# A nanobody against a TlpA family disulfide reductase

The target is a TlpA family protein disulfide reductase from Acidobacteriota: MHHQEGEESLVRYLALATAVVLAACSSSGPRLIPLDAAGYSKLIADHKGQILLVDFWATWCEPCLKELPELARLQKRLPGRFKLLAISADEPEQEGEAVKVLLKSGLTPPFFIKRPGEDDAFIRTVDPVWSGALPAVFLYDRQGRRLRSFIGETQTSVIEAALAELR

The starting nanobody, numbered sequentially along its chain: QVQLQESGGGLVQPGGSLRLSCAASGFTFSIKIERWYRQAPGEEREFVAFIINFDGKTNYADSVKGRFTISRDNGKNTLYLQMNSLKPEDTAVYFCVARQSFVGYSWGQGTQVTVSS

This is the structural model for those sequences.
């Protein structure tokens, strides 16, 4: 057997292995799932049987960035008590930063983003009296009914107390 | 509730520079993020750059990175786009946009930039 071909093949295999490792290190995290108003309604309906906290946030919303890790920690302290769903109000060019914020905050996929356009229809679907102010957290019972709306900077203890009232 | 007025567009030779301004008025304290978009004839609007108010973080489209700089003067409520090393493909109407909330967008009317020899 010719020894030369084994030597060249081994070098090419090592180069491919290193290229695969480098490509894996450059991978980004999960993408955000786009939602319009109908998609939001379906998301709520698909989670019937669970208590939901739906958090609206954006990378440009400073108090949102403080609230996200607090809600993630609350979910971990109360396993099985509720499901946290985060919906970004960012534009598409900010999606990468939004994913980084969510992962650093201790949330896990799936993650969501409001699709551009039709903003007033979307807001009316979520809460007809909501102005779109951020941060905003909406509490849903196991039947998919919106029980509470927490608009603006809200201490996590207030949200936790509202959860404790549900059985 | 926020009004935006662009200025500083015009005709410039390839390799030249322009500085666009966008003066904001009204409820300017509510502005959270500001952006530049551009639109060439027959094309869709294209993202150019953004700046976030609370931390000054910026980002750029790949096509302008290293040539364009977005900045703000908080004292004047004015957004800037410094455009250097201009190319014919930078020819477009440039729009500033300010976002205040989930639904609070304000758009300027646009300023024409033409890069031509």
């Amino acid at each position: 057997m010719h020894h030369q071909e084994g030597e060249e093949s081994l070098v090419r295999y090592l180069a491919l292995a290193t290229a695969v490792v480098l490509a894996a290190c450059s991978s980004s995290g999960p993408r955000l799932i786009p939602l319009d108003a109908a998609g939001y309604s379906k998301l709520i309906a698909d989670h019937k049987g669970q208590i939901l906290l739906v958090d609206f946030w954006a990378t440009w919303c400073e108090p949102c960035l403080k609230e996200l890790p607090e809600l993630a920690r609350l979910q971990k302290r109360l396993p099985g008590r509720f499901k946290l769903l985060a919906i970004s109000a960012d534009e598409p060019e900010q999606e990468g930063e939004a994913v980084k914020v969510l992962l650093k905050s201790g949330l896990t996929p799936p993650f969501f983003i409001k699709r551009p356009g039709e903003d007033d229809a979307f807001i009316r679907t979520v809460d007809p009296v909501w102005s779109g102010a951020l941060p905003a957290v909406f509490l849903y019972d196991r039947q998919g009914r919106r029980l509470r709306s927490f608009i603006g900077e809200t201490q996590t203890s207030v949200i936790e107390a509202a959860l404790a009232e549900l059985r | 509730q926020v009004q935006l007025q662009e200025s500083g567009g015009g005709l410039v030779q390839p390799g030249g520079s322009l500085r666009l301004s966008c003066a904001a008025s009204g409820f300017t304290f509510s502005i959270k993020i500001e952006r530049w978009y551009r639109q060439a004839p027959g094309e869709e609007r294209e993202f150019v750059a953004f700046i976030i108010n609370f931390d000054g973080k910026t980002n750029y489209a790949d096509s302008v990175k290293g040539r364009f700089t977005i900045s703000r003067d908080n004292g004047k409520n004015t957004l800037y786009l410094q455009m250097n090393s201009l190319k014919p493909e930078d020819t477009a109407v440039y729009f500033c946009v300010a976002r205040q909330s989930f639904v609070g967008y304000s758009w300027g009317q646009g300023t024409q930039v033409t890069v031509s020899s």

All structures and effects on binding here are computed from a model of the interface, not measured.

## CDR3 and the side chains around target W60

The first mutant combines R99N and F102Y in CDR3. R99 lies against target W60, forms a salt bridge with E91 and hydrogen bonds to the A89 backbone. F102 occupies a largely hydrophobic pocket made by target F56, A89, K114, F122, I123, W130 and G132, and shares a backbone hydrogen bond with G132. Against this target, the mutant is predicted to be a far worse binder than the parent sequence, meaning the best design so far. The model cannot place it reliably. Asparagine may be too short, or the tyrosine hydroxyl costly to bury.

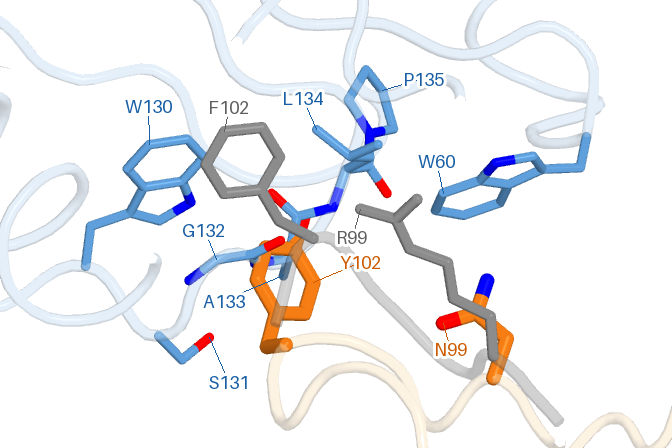
F102Y and R99N overlaid on the parent's pose, with old side chains gray, new ones orange and target residues, including W60, W130 and G132, blue. The close-ups each come from a single predicted structure, whose polar contacts are dashed; some don't hold up in repeat predictions, and the text doesn't count them.

F54N changes a CDR2 ring that rests on target W60, E62 and L65. What happens to predicted binding is that it drops steeply. No dependable pose remains, and I infer that a small amide cannot replace a broad nonpolar face against tryptophan and leucine.

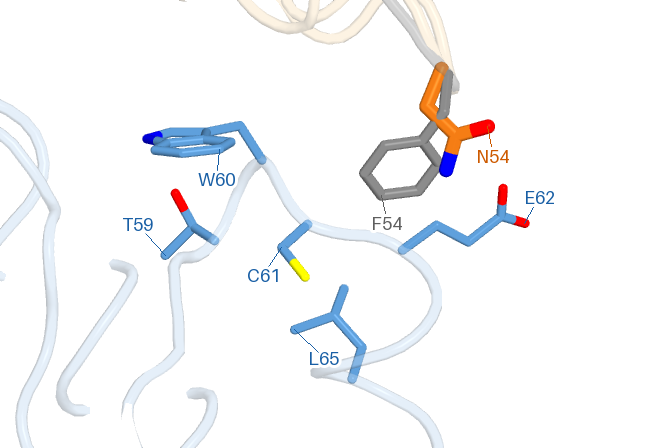
F54N overlaid on the parent's pose, beside target W60, E62 and L65.

F54V replaces the same ring, together with S101N at a serine that only grazes target W60 and G132. In the model, the pair seems highly unfavorable to binding. The complex is too uncertain to read contacts from. Valine is hydrophobic but may lack the ring's reach, though this mutant does not separate the two substitutions.

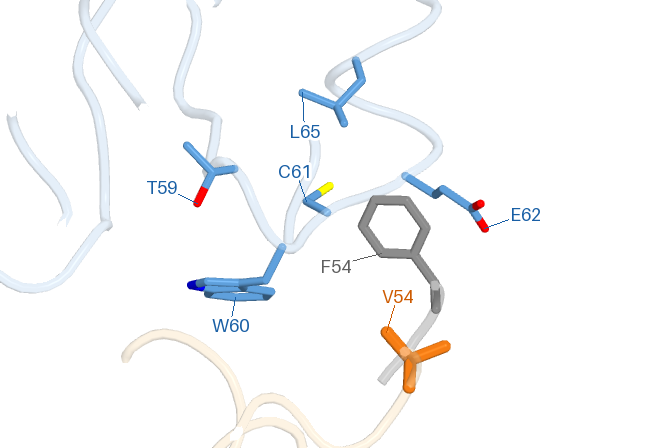
F54V beside target W60, E62 and L65.

T28V and I33L both fall in CDR1, where T28 makes no lasting contact and I33 touches target W60. For this mutant, binding is expected to deteriorate sharply. It finds no convincing orientation on the target. I suspect the altered branching next to W60, but T28V could also disturb the loop.

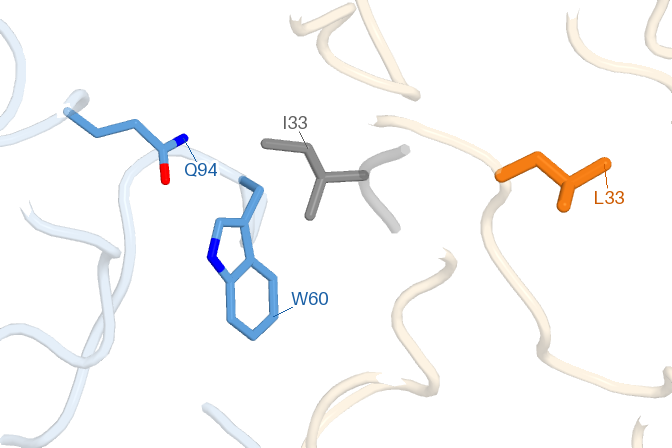
I33L overlaid on the parent's pose, near target W60 and Q94.

I52L alters another isoleucine lying against target W60, this time in CDR2. The mutant is predicted to be a much poorer binder than the parent sequence. Merely moving a methyl group leaves the model unsure of the pose, which suggests that shape matters here as well as hydrophobicity.

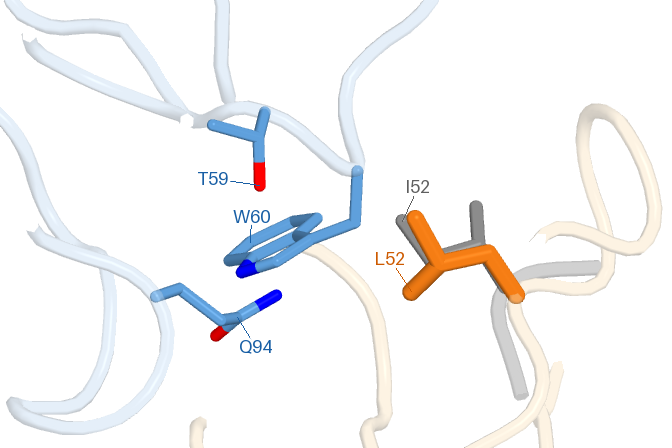
I52L overlaid on the parent's pose, near target T59, W60 and Q94.

## Target E91 and the pocket beside W130

Y105K replaces a CDR3 tyrosine that leans on target E91 and hydrogen bonds to it. What the substitution does to predicted binding is raise it. K105 makes a salt bridge with E91, although binder R99 gives up its hydrogen bond to the target A89 backbone. A positive charge probably suits this acidic surface better than a neutral hydroxyl. Y105K enters the parent sequence.

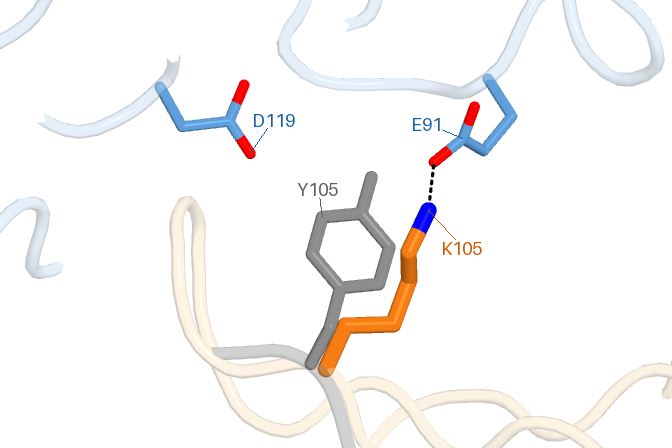
Y105K with target E91 and D119.

Next come F50M and F102S. In the new parent, F50 touches target Q94, while F102 still sits in the pocket. It seems from the prediction that these substitutions are very unfavorable to binding. No trustworthy pose emerges. Serine would presumably leave the pocket underfilled, and losing the ring at 50 may add to the cost.

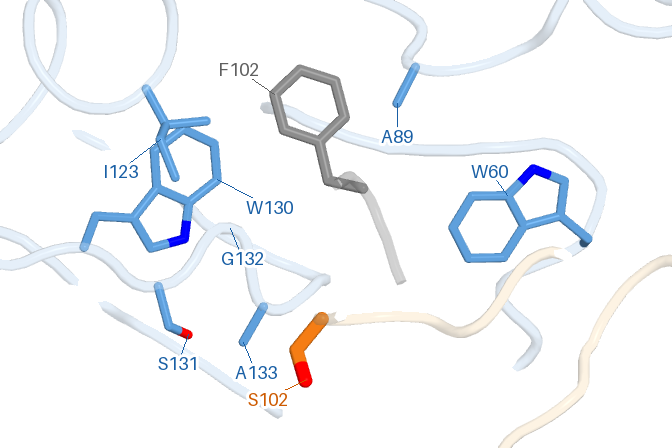
F102S overlaid on the parent's pose, among target A89, I123, W130 and G132.

F50L and F102K replace the same two rings, on target Q94 and in the pocket. For this mutant, modelled binding deteriorates. L50 keeps the Q94 contact, but K102 touches only target G132 and A133. Binder K32 and I33 come away from target W60, and binder R35 loses its hydrogen bond to Q94. New hydrogen bonds, from binder N59 to target E93 and Q94 and between the backbones of binder S101 and target L134, apparently do not compensate. The charged lysine may avoid the pocket and shift the whole nanobody, though F50L could contribute.

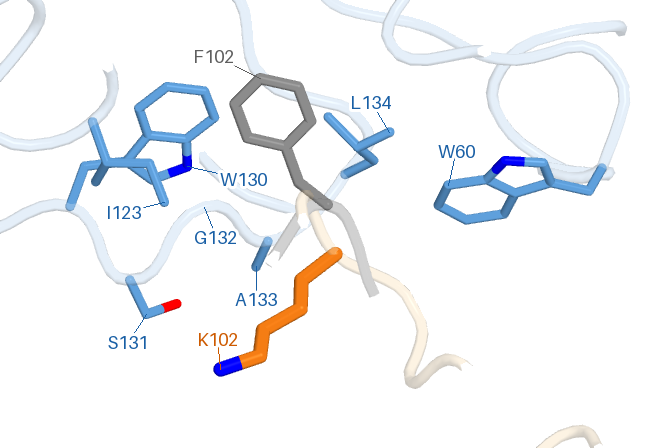
F102K with target W130, G132, A133 and L134.

I33R and F102P change a contact with target W60 and the pocket residue together. The predicted result is a far weaker binder than the parent sequence. With no reliable structure, I can only offer chemistry: arginine brings bulk and charge to a seemingly snug site, while proline constrains the loop and has no backbone NH to donate.

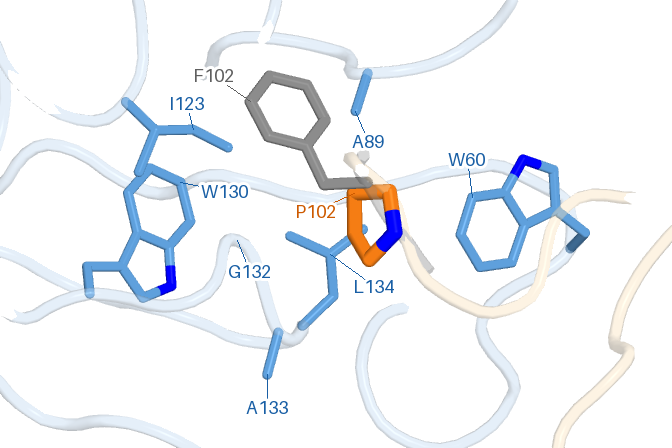
F102P among target A89, I123, W130 and G132.

## The pocket rim and the neighboring W60 face

S101N and G104S flank the pocket residue. S101 just brushes target W60, and G104 has no consistent partner. What happens to computed binding is that it goes up. N101 hydrogen bonds to the backbone of target S131 and lies against G132, binder F50 picks up target E93, and S104 still makes no steady contact. The longer polar side chain at 101 is the plausible cause, but S104 could help by restricting the loop. Both are carried forward. In hindsight, F54V looks the likelier culprit in its earlier pairing with S101N.

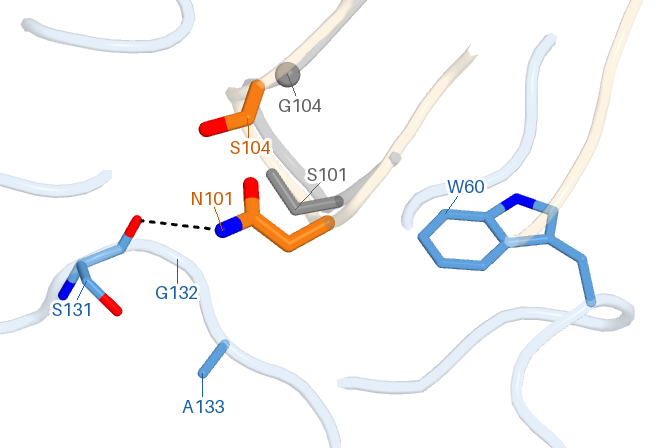
S101N and G104S with target W60, S131 and G132.

I33V and R99S shorten two side chains that touch target W60, the arginine also pairing with E91. Placed in the parent sequence, they seem unfavorable to predicted binding. V33 still reaches W60, whereas S99 has no stable contact with the target, so the loss more likely comes from position 99.

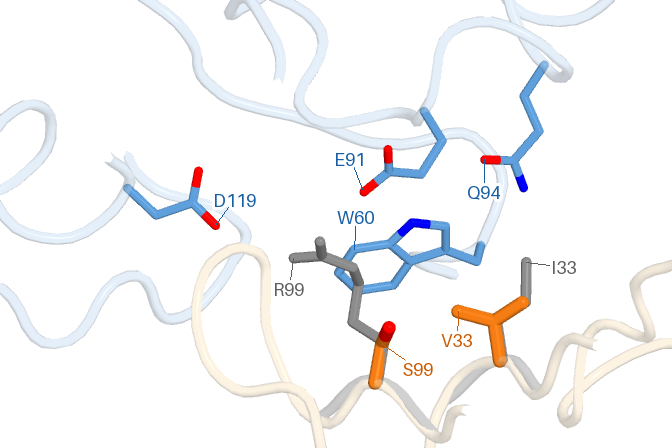
I33V and R99S with target W60, E91 and Q94.

I52L returns at its site on target W60, now with V103T, at a valine lying against target D119 and I123. For this mutant, the prediction is that binding deteriorates badly. Both new residues keep the old partners, so the contacts do not explain the result. I52L was damaging alone and may suffice here, leaving the effect of V103T unknown.

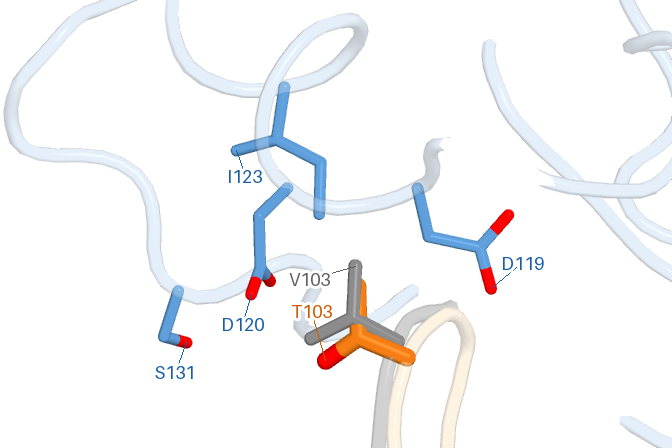
V103T beside target D119, D120 and I123.

## The acidic stretch from E91 to E97, and the pocket

K57L replaces the CDR2 lysine that forms a salt bridge with target E97. Toward the target, this mutant is computed to be a far worse binder than the parent sequence. The model no longer settles on a pose. Leucine cannot pair with a carboxylate, so the salt bridge is probably an important anchor.

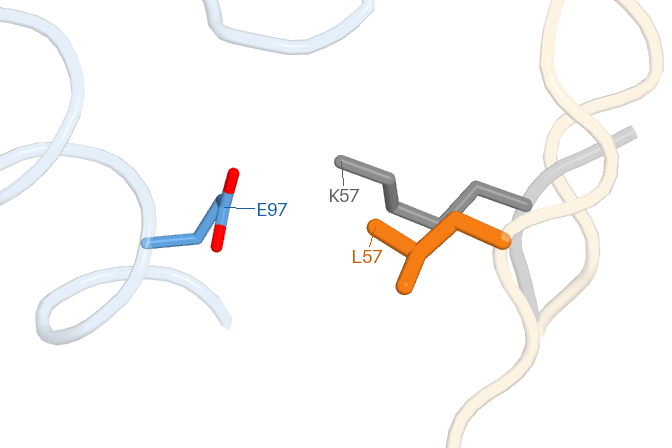
K57L overlaid on the parent's pose, opposite target E97.

R99Q and F102V revisit CDR3, where R99 contacts target W60 and E91, and F102 fills the pocket, now touching target L134 as well. What the pair does to predicted binding is increase it. Q99 stays on W60 without the salt bridge. V102 no longer reaches target F56 or F122, but retains the other pocket contacts and the backbone hydrogen bond with G132. Binder K105 gains a salt bridge with target D119. Perhaps the smaller residues let the loop seat more comfortably, though neither can be credited alone. Both join the parent sequence.

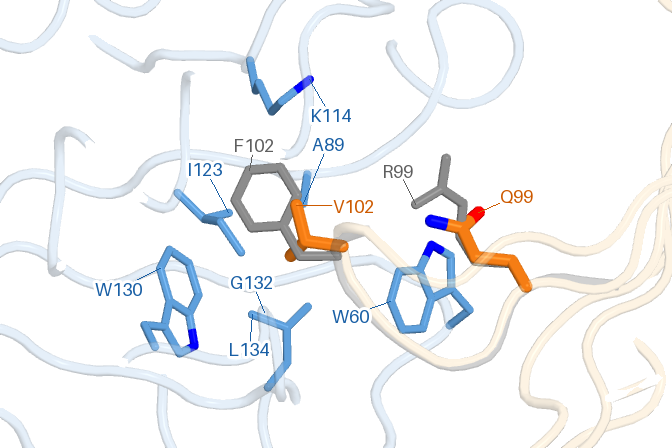
F102V and R99Q with target W60, A89, I123, W130 and L134.

I52F and V102M enlarge the isoleucine on target W60 and the valine in the pocket. Together they appear strongly unfavorable to modelled binding. The placement is too doubtful to assign contacts. Since the pocket has already held phenylalanine, while position 52 did poorly even with leucine, crowding at 52 is my first guess.

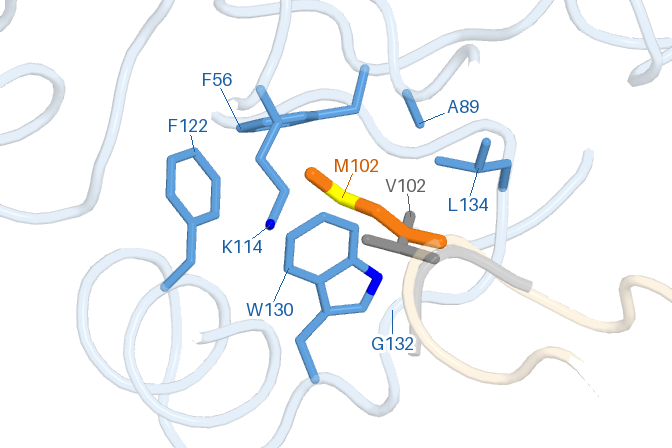
V102M among target F56, F122, W130 and L134.

R35L replaces a CDR1 arginine that lies along target E91, pairs with E93 and hydrogen bonds to Q94. For this mutant, binding is expected to weaken. L35 makes no persistent contact, and binder Y37 and F50 both lose hold of target E93. Binder N59 gains a hydrogen bond to the E93 backbone and binder N101 reaches target A133, evidently too little in exchange. The arginine likely both complements the negative charge and positions E93 for its other partners.

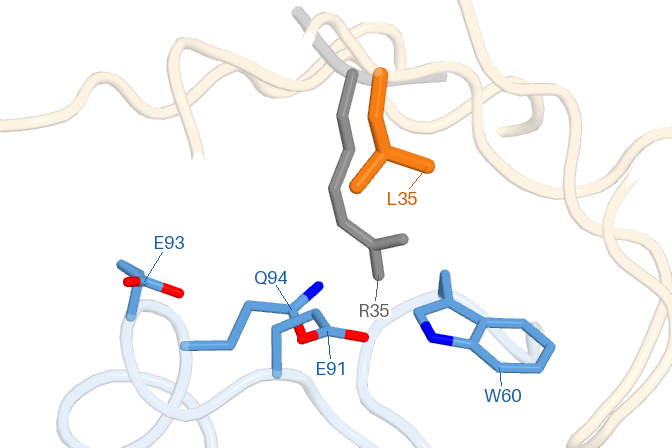
R35L facing target E91, E93 and Q94.

V102I adds one carbon to the valine that contacts target A89, K114, I123, W130, G132 and L134. The mutant is predicted to be about as good a binder as the parent sequence. Isoleucine has the same neighbors and the same backbone hydrogen bond, so the pocket seems to accept the extra bulk without rewarding it. Valine stays.

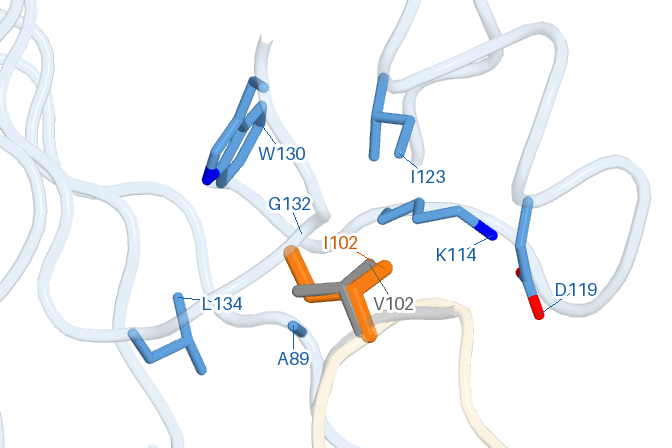
V102I among target A89, I123, W130 and L134.

R35Y and F54V change the arginine on target E91, E93 and Q94, and the ring on target W60, E62 and L65. What happens to computed binding is that it falls a long way. Y35 retains only E91, and V54 merely skims E62. Elsewhere, binder F50 loses target E93, N101 its hydrogen bond to target S131, and V102 its contact with target I123. Weakening two separate patches probably loosens the whole interface.

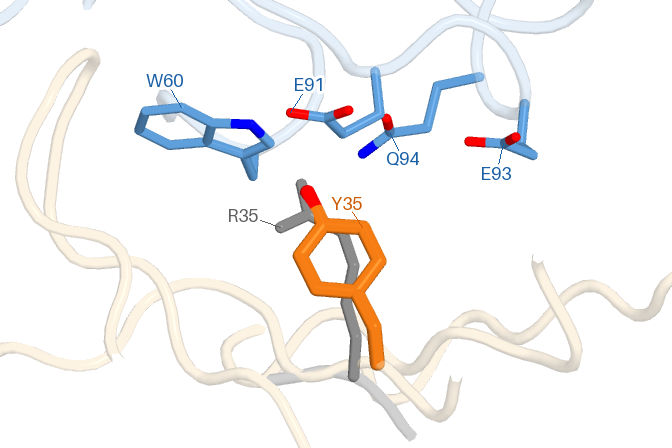
R35Y facing target E91, E93 and Q94.

## The interface as a whole

The best design carries R99Q, S101N, F102V, G104S and Y105K. Its interface is modelled with confidence, and it is predicted to bind far better than the starting nanobody.

Its sequence is: QVQLQESGGGLVQPGGSLRLSCAASGFTFSIKIERWYRQAPGEEREFVAFIINFDGKTNYADSVKGRFTISRDNGKNTLYLQMNSLKPEDTAVYFCVAQQNVVSKSWGQGTQVTVSS

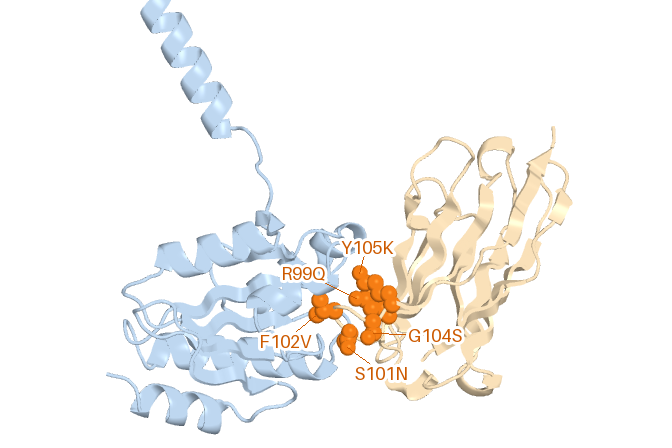
The whole final complex, with the target pale blue, the binder pale orange and side chains that differ from the start as orange spheres.

Around target W60, the predictions favor a closely fitted collar of binder K32, I33, I52, F54 and Q99. The clearest preferences are isoleucine over leucine at 52 and a large nonpolar ring at 54. Position 99 seems to need enough length to reach W60, but no charge.

Across the acidic surface, they favor positive side chains: R35 for target E93, K57 for target E97, and K105 for target E91 and D119, with binder Y37, F47 and F50 gathered around E93.

In the pocket, they favor a hydrophobic residue at 102, with valine and isoleucine about equal, and its backbone bonded to target G132. At the rim, the favored design has V103 against target I123 and a polar N101 reaching the target S131 backbone.

The predictions argue against trading the charges at 35 or 57 for leucine, shrinking 54 or reshaping 52. Polar residues or proline at 102, and short side chains at 99, also look unwise, although these were seen only alongside other substitutions.